The target is a DUF1934 domain-containing protein from Bacillota.

Target sequence: MKEDVSVRVCGVQRCPGAEEDVSELVCEGVFKHTADGWLLAYEEPSEAGTVKTLLRFADSRVTLTRRGAVRSEMTFAAGECHTIFYELPLGRLTMELHTDSVCASFDGACGTLELCYRLTVRDETVSENRLAVTLAPR

Starting nanobody, numbered sequentially along the chain: QVQLVESGGGLVQAGGSLRLSCAASGSLDGLRVLGWYRQAPGKERELVAAIFNDLGLKYYADSVKGRFTISRDNAKNTVYLQMNSLKPEDTAVYYCAAKDRETKKWYWGQGTQVTVSS

In silico complex, binder last:
Amino acid sequence: MKEDVSVRVCGVQRCPGAEEDVSELVCEGVFKHTADGWLLAYEEPSEAGTVKTLLRFADSRVTLTRRGAVRSEMTFAAGECHTIFYELPLGRLTMELHTDSVCASFDGACGTLELCYRLTVRDETVSENRLAVTLAPR
Amino acid sequence: QVQLVESGGGLVQAGGSLRLSCAASGSLDGLRVLGWYRQAPGKERELVAAIFNDLGLKYYADSVKGRFTISRDNAKNTVYLQMNSLKPEDTAVYYCAAKDRETKKWYWGQGTQVTVSS
């Protein structure tokens, strides 16, 4: 059974030598328990169109999928590394997403998710990131 | 089709600062990657800094980390490059570049000259 929820998403990113970059979104979403975890879907407005975000949680693993004006897929699991490729005019940039922690605490459709991860290029950290999601029944 | 126009280049002494601007003809959210490249005389064009919108990531080349900051202002459809602690090796033509999400093509500005004297 799906439930309407209030969603707060807070992102914190730090690049070496720079001040923290903090972003925040408050919106409405839909939460659903699954056989092996849960799903959270919400929409972010943007000037170029709507971005639909889907978070799937199972076995301490989170998959974040975005579609619409932004398209991406990221997988988070503590201690794992996932490779990301970008085609650029002057070559291919390979990045690695290192998940430091995945912390989730839910009671029904109320709870929190926190992801801490680093992005690296050639084994050097280019950003340190924290994504925090808080939801409550509407 | 995206048009990009750079401004803010000029002559500056080593240790100084400049701020480059890149005005886009449309919404920055329609762009997958927003970046600054540079090309010094006789050298190949190289990536300096970028925003990868689908990752929420600001990326910097090793040669500019801690000195340069990329940012964006959505209300003005403008991308900035704040350049601090400038060195003579930063002398180059700086180009704004963006990858359009829909067409998947790269678009370039005409460039702005930055000259850092010793």

All structures and binding changes here are computed predictions, not laboratory measurements.

## Trial 1: Y59E/W106F

The starting nanobody is the first parent sequence. Its Y59, in CDR2, rests against target V126, and its W106, in CDR3, against target L88 and P89. Y59E/W106F is predicted to be very harmful. No reliable binding mode emerges. Lost hydrophobic contact is a plausible cause, but either mutation could be responsible.

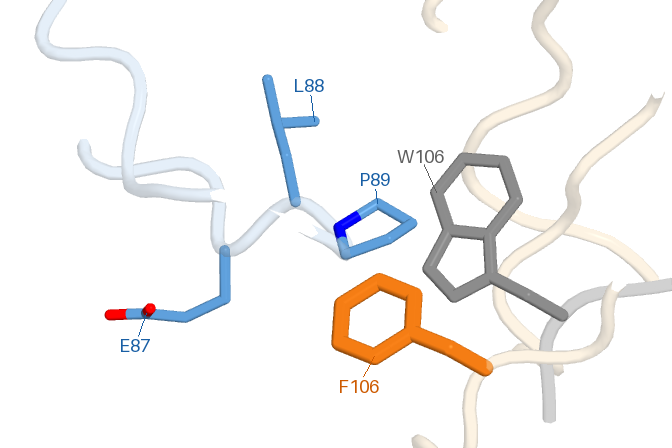
W106F near target E87, L88 and P89, with the old side chain gray, the new one orange and target residues blue. Dashes in these pictures mark polar contacts in a single prediction; a bond that most other predictions lack is treated as absent in the text.

## Trial 2: K58P

In CDR2, K58 makes a backbone hydrogen bond to target Q13 and a salt bridge with target D21. K58P is predicted to be strongly harmful, and the nanobody's placement becomes uncertain. Proline has neither a charge nor a backbone NH, so it may leave this stretch poorly anchored when nothing compensates.

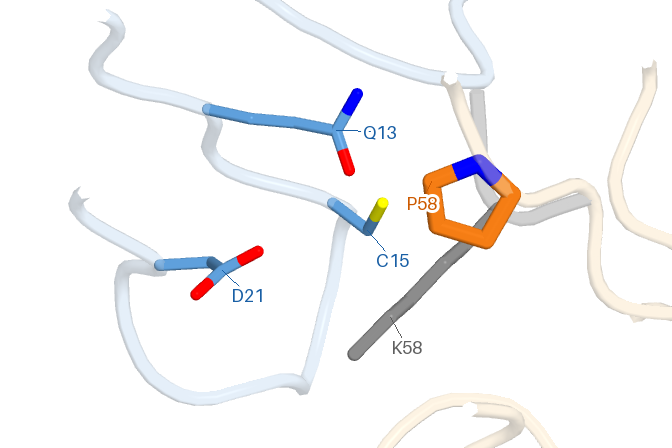
K58P beside target Q13, C15 and D21.

## Trial 3: D54Y/G56S

Binder D54 touches target S72 and forms a backbone hydrogen bond with it, while the backbone of binder G56 bonds to target Q13. Together, D54Y/G56S is predicted to be very harmful. There is no dependable complex to inspect, although added bulk or the loss of glycine's flexibility could disturb CDR2.

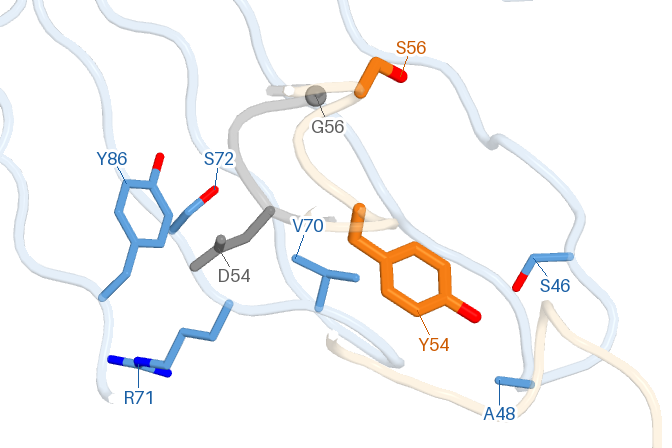
D54Y/G56S with target V70, R71, S72 and Y86.

## Trial 4: G56N/K58P

Binder G56 and K58 both make backbone hydrogen bonds to target Q13, and the lysine also pairs with target D21. G56N/K58P is predicted to be helpful, and this variant becomes the parent sequence.

N56 keeps the bond to target Q13 and adds a hydrogen bond to D21, while P58 settles against target C15. Binder L55 also gains a backbone bond to target Q13. Since K58P alone is harmful, asparagine probably compensates by taking over the lysine's link to target D21. Its effect without the proline is untested.

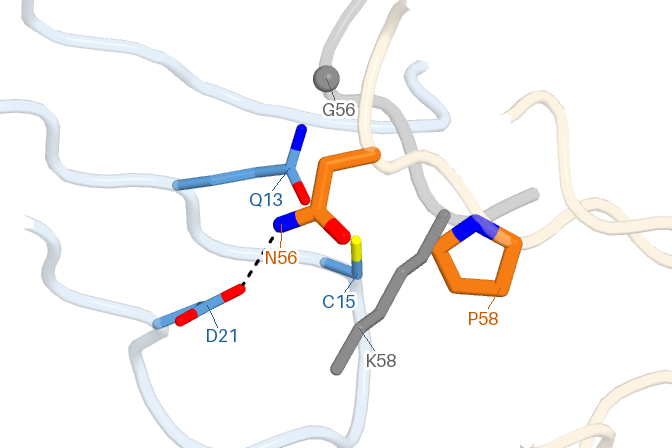
G56N/K58P beside target Q13, C15 and D21.

## Trial 5: D54E

In the new parent sequence, D54 only grazes target R66, V70, R71 and Y86. Lengthening it with D54E is predicted to be harmful. The glutamate gains a hydrogen bond to target Y86, so the contacts do not explain the decline.

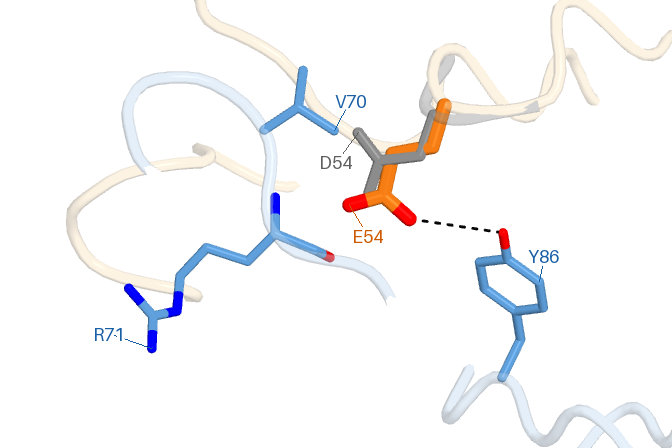
D54E near target V70, R71 and Y86.

## Trial 6: F52V

F52, in CDR2, lies on a hydrophobic patch formed by target Y86, L93 and M95. F52V is predicted to be severely harmful. Valine reaches only Y86 of that patch, and binder Y59 loses target V126. The small side chain probably leaves the site underfilled.

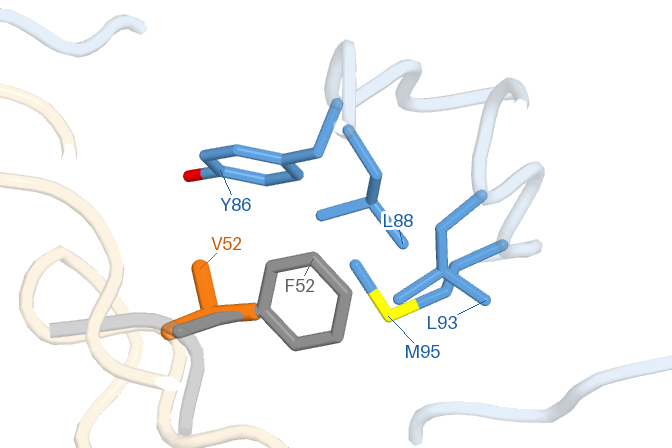
F52V with target Y86, L88, L93 and M95.

## Trial 7: F52L/L57S

Binder F52 covers target Y86, L93 and M95, and binder L57 meets target M95 and V126. The prediction for F52L/L57S is that it is very harmful. L52 misses target L93, S57 makes only glancing contact, and CDR2 loses hydrogen bonds to target Q13, D21 and R122. Reduced packing at either position may loosen the whole loop.

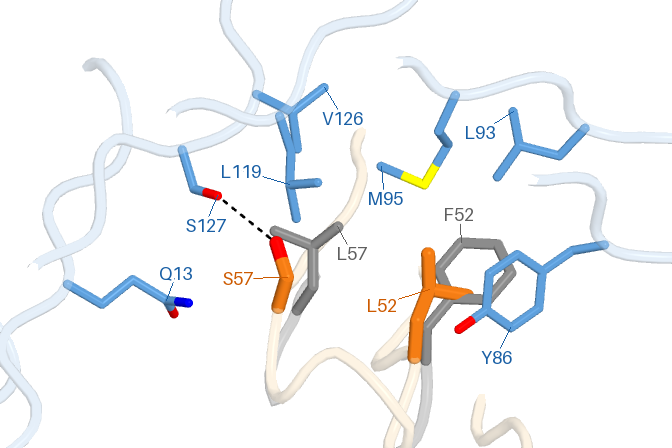
F52L/L57S with target Y86, L93, M95 and V126.

## Trial 8: R32Y/R101Q

R32, in CDR1, leans on target Y86, and R101, in CDR3, hydrogen-bonds to the backbone of target A69. R32Y/R101Q is predicted to be harmless, with essentially no change, and is not carried forward. Y32 still contacts target Y86, while Q101 bonds to the target backbone at A69 and R71. Neither arginine seems essential when its replacement can do similar work.

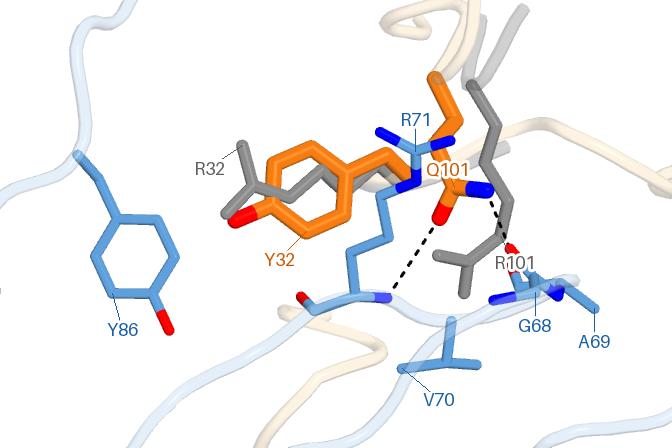
R32Y/R101Q near target A69, V70, R71 and Y86.

## Trial 9: L57M

Binder L57 sits against target M95 and V126. L57M, which gives it a longer, unbranched side chain, is predicted to be strongly harmful. Methionine retains both contacts and adds target L119, but binder N56 loses its hydrogen bond to target D21. The different shape may displace that neighboring anchor.

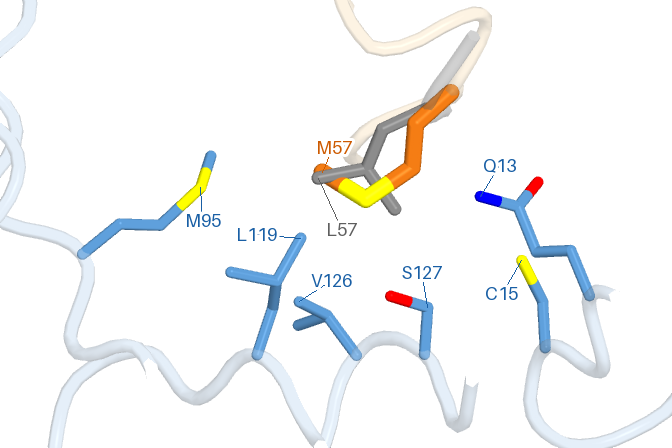
L57M among target Q13, M95, L119 and V126.

## Trial 10: F52N/L55F

Binder F52 contacts target Y86, L93 and M95. Binder L55 touches target Y86, M95 and L119 and makes a backbone bond to Q13. F52N/L55F is predicted to be very harmful, with no trustworthy docking arrangement. Asparagine may be too polar for the patch, phenylalanine may crowd it, or both.

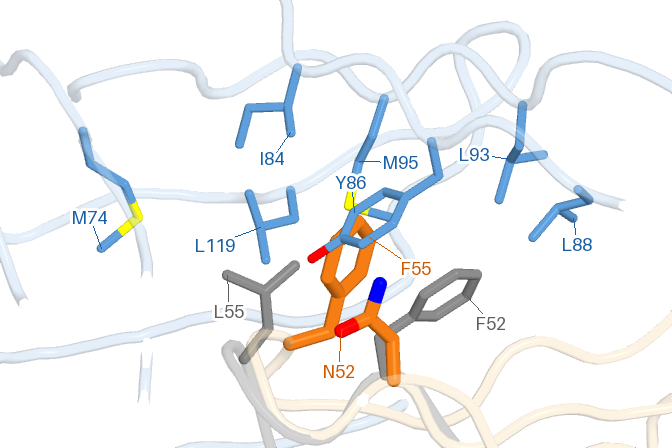
F52N/L55F laid onto the parent sequence's pose, with target M74, Y86, L93, M95 and L119.

## Trial 11: D54S/N56S

Binder D54 lightly brushes the target around V70 and R71, whereas binder N56 hydrogen-bonds to target Q13 and D21. Shortening both with D54S/N56S is predicted to be severely harmful. The complex cannot be placed reliably. Serine at 56 may fall short of target D21, although position 54 could matter as much.

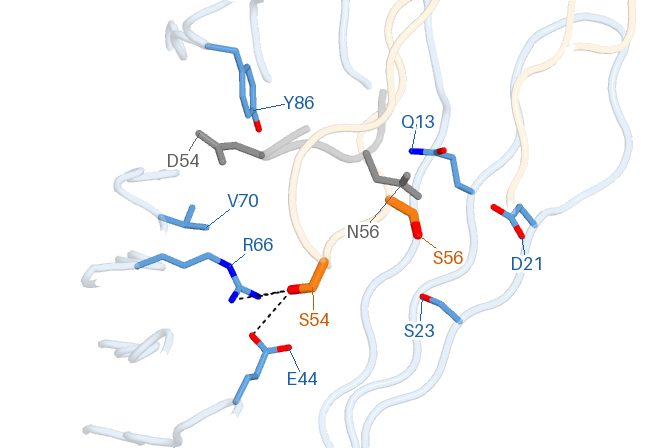
D54S/N56S with target Q13, D21, R66, V70 and Y86.

## Trial 12: F52Y/L57I

F52Y/L57I adds a hydroxyl to one side chain and moves a branch point in the other, at two binder positions that share contact with target M95. It is predicted to be very harmful, and the binding mode is left unresolved. At least one of these sites appears sensitive to small changes in polarity or shape.

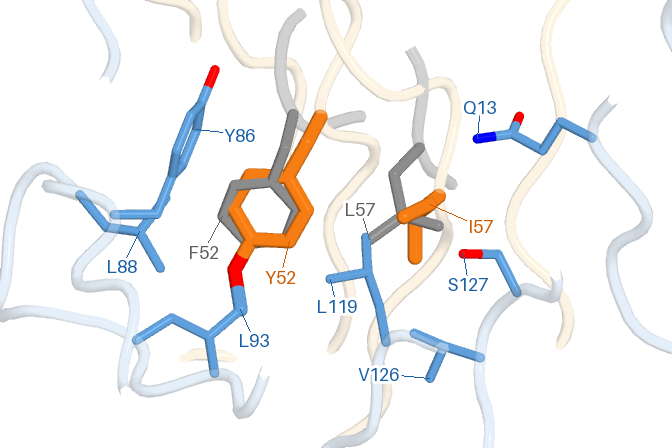
F52Y/L57I with target Y86, L93, L119 and V126.

## Trial 13: K99Q

K99, in CDR3, has only marginal contact with target E87. K99Q is predicted to be helpful and joins G56N/K58P in the parent sequence. Glutamine scarcely touches target E87 either, but binder R101 now rests against target R71, and binder E102 forms a salt bridge with that same arginine. The benefit may therefore be indirect, through a repositioned CDR3.

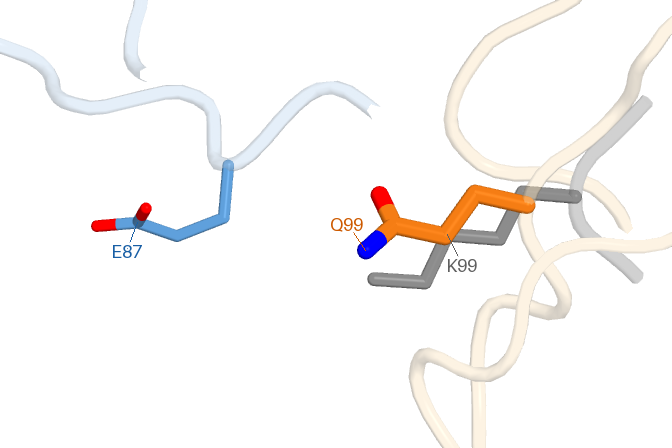
K99Q near target E87.

## Trial 14: F52W/Y59E

Binder F52 occupies the patch at target Y86, L93 and M95. Binder Y59 lies along target L93, V121 and V126 and hydrogen-bonds to R122. F52W/Y59E is predicted to be strongly harmful.

W52 additionally reaches target V121, and E59 forms a salt bridge with target R122 but gives up V121 and V126. The nanobody shifts, and its L55 leaves target Y86. The new contacts apparently cannot make up for the disturbed fit.

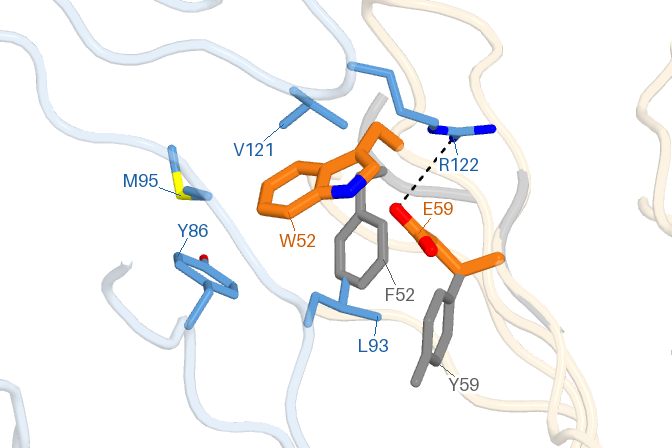
F52W/Y59E with the old binder laid onto the new pose, showing target Y86, L93, M95, V121 and R122.

## Trial 15: D54T

In the current parent sequence, D54 contacts target V70 and S72. D54T is predicted to be very harmful and yields no convincing complex. Because glutamate is also unfavorable here, the loop probably depends on aspartate's geometry and not on charge alone.

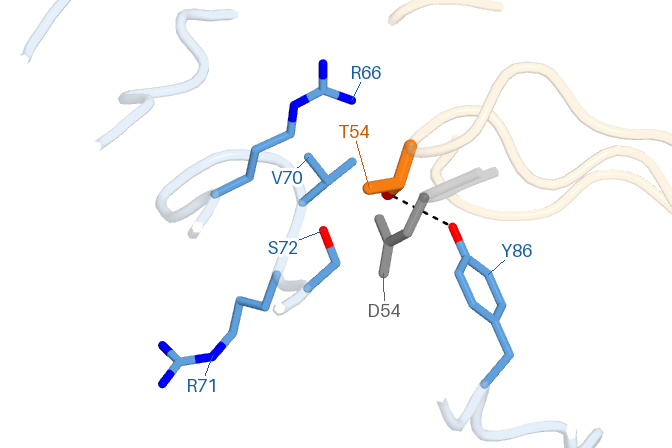
D54T near target R66, V70, R71, S72 and Y86.

## Trial 16: D29A/R32K

In CDR1, D29 touches target A48 and hydrogen-bonds to its backbone, while R32 touches target Y86 and bonds to the backbone of target F85. D29A/R32K is predicted to be helpful, and both mutations enter the parent sequence.

A29 and K32 keep the packing but lose those hydrogen bonds. Elsewhere, binder D62 gains a salt bridge with target R122. A small readjustment of the interface may explain the gain, which cannot be assigned to either mutation alone.

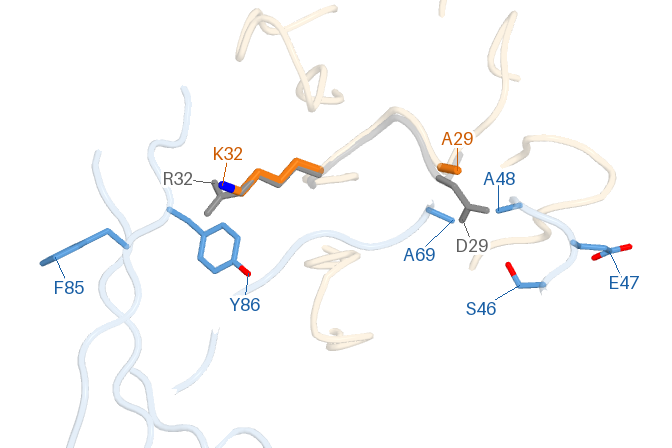
D29A/R32K with target E47, A48, F85 and Y86.

## Trial 17: D100G

D100, in CDR3, has no consistent contact with the target. D100G is predicted to be harmless but brings no gain, so the parent sequence stays as it is. Glycine finds no steady partner either, suggesting that this position contributes little to the interface.

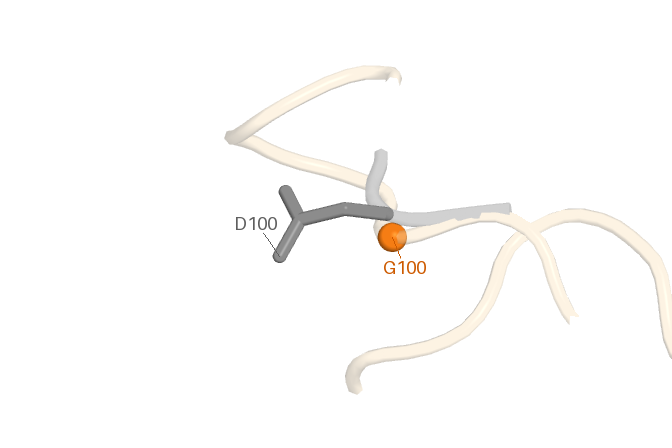
D100G, with no target residue close enough to be drawn.

## Trial 18: L55V

Binder L55 lies against target Y86 and M95 and makes a backbone bond to target Q13. L55V is predicted to be severely harmful. Valine contacts target M74, M95 and L119 but loses Y86 and the Q13 bond, and binder D54 loses its packing against target V70 and its bond to R71. The shorter, beta-branched side chain probably pulls CDR2 out of position.

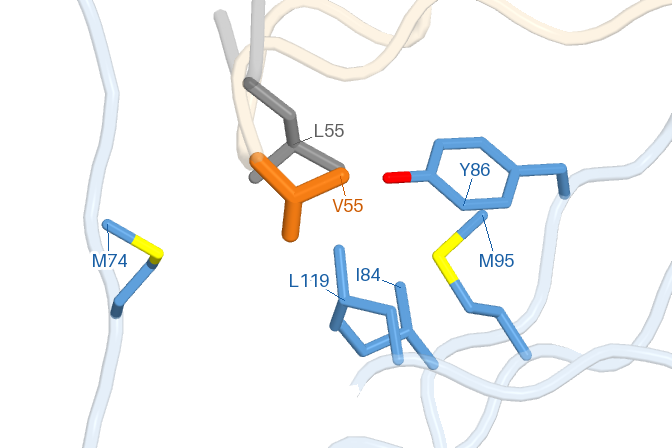
L55V among target M74, I84, Y86, M95 and L119.

## What this target wants from a binder

The best design carries D29A/R32K/G56N/K58P/K99Q and is predicted to bind far better than the starting nanobody, with a confidently modelled interface.

Final sequence: QVQLVESGGGLVQAGGSLRLSCAASGSLAGLKVLGWYRQAPGKERELVAAIFNDLNLPYYADSVKGRFTISRDNAKNTVYLQMNSLKPEDTAVYYCAAQDRETKKWYWGQGTQVTVSS

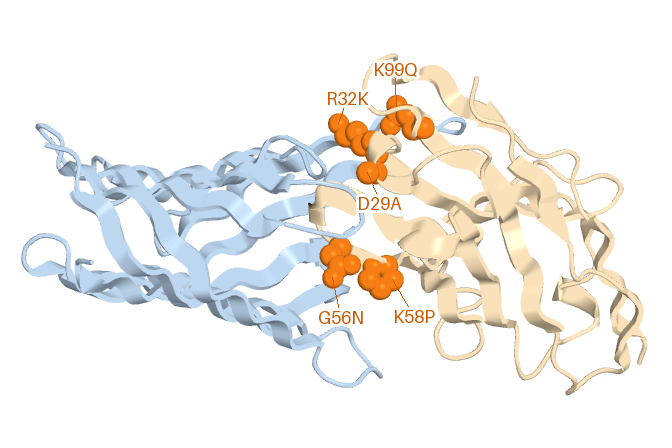
The final complex, with the target pale blue, the binder pale orange and side chains that differ from the start as orange spheres.

The predictions favor a closely fitted hydrophobic CDR2. Binder F52, L55, L57 and Y59 cover the strand surface formed by target Y86, L93, M95, V121 and V126. Single mutations support phenylalanine at 52 and leucine at 55 and 57, while the case for tyrosine at 59 rests on paired ones. Beside this patch, binder Y37, W106 and W108 supply aromatic contacts to the target's L88 to L90 stretch.

Polar anchors are favored around that core. These include backbone bonds from binder 55 and 56 to target Q13, an asparagine at 56 reaching target D21 when 58 is proline, and an aspartate at 54 beside target V70 and R71. The favored design also has salt bridges from binder D62, K65 and E102 to target R122, E124 and R71, respectively.

The binder has more room for change at 29, 32 and 99 to 101. The predictions argue against shrinking F52, replacing D54 or introducing P58 by itself. They also discourage treating hydrophobic residues in CDR2 as interchangeable, since even L55V and L57M carry large predicted costs.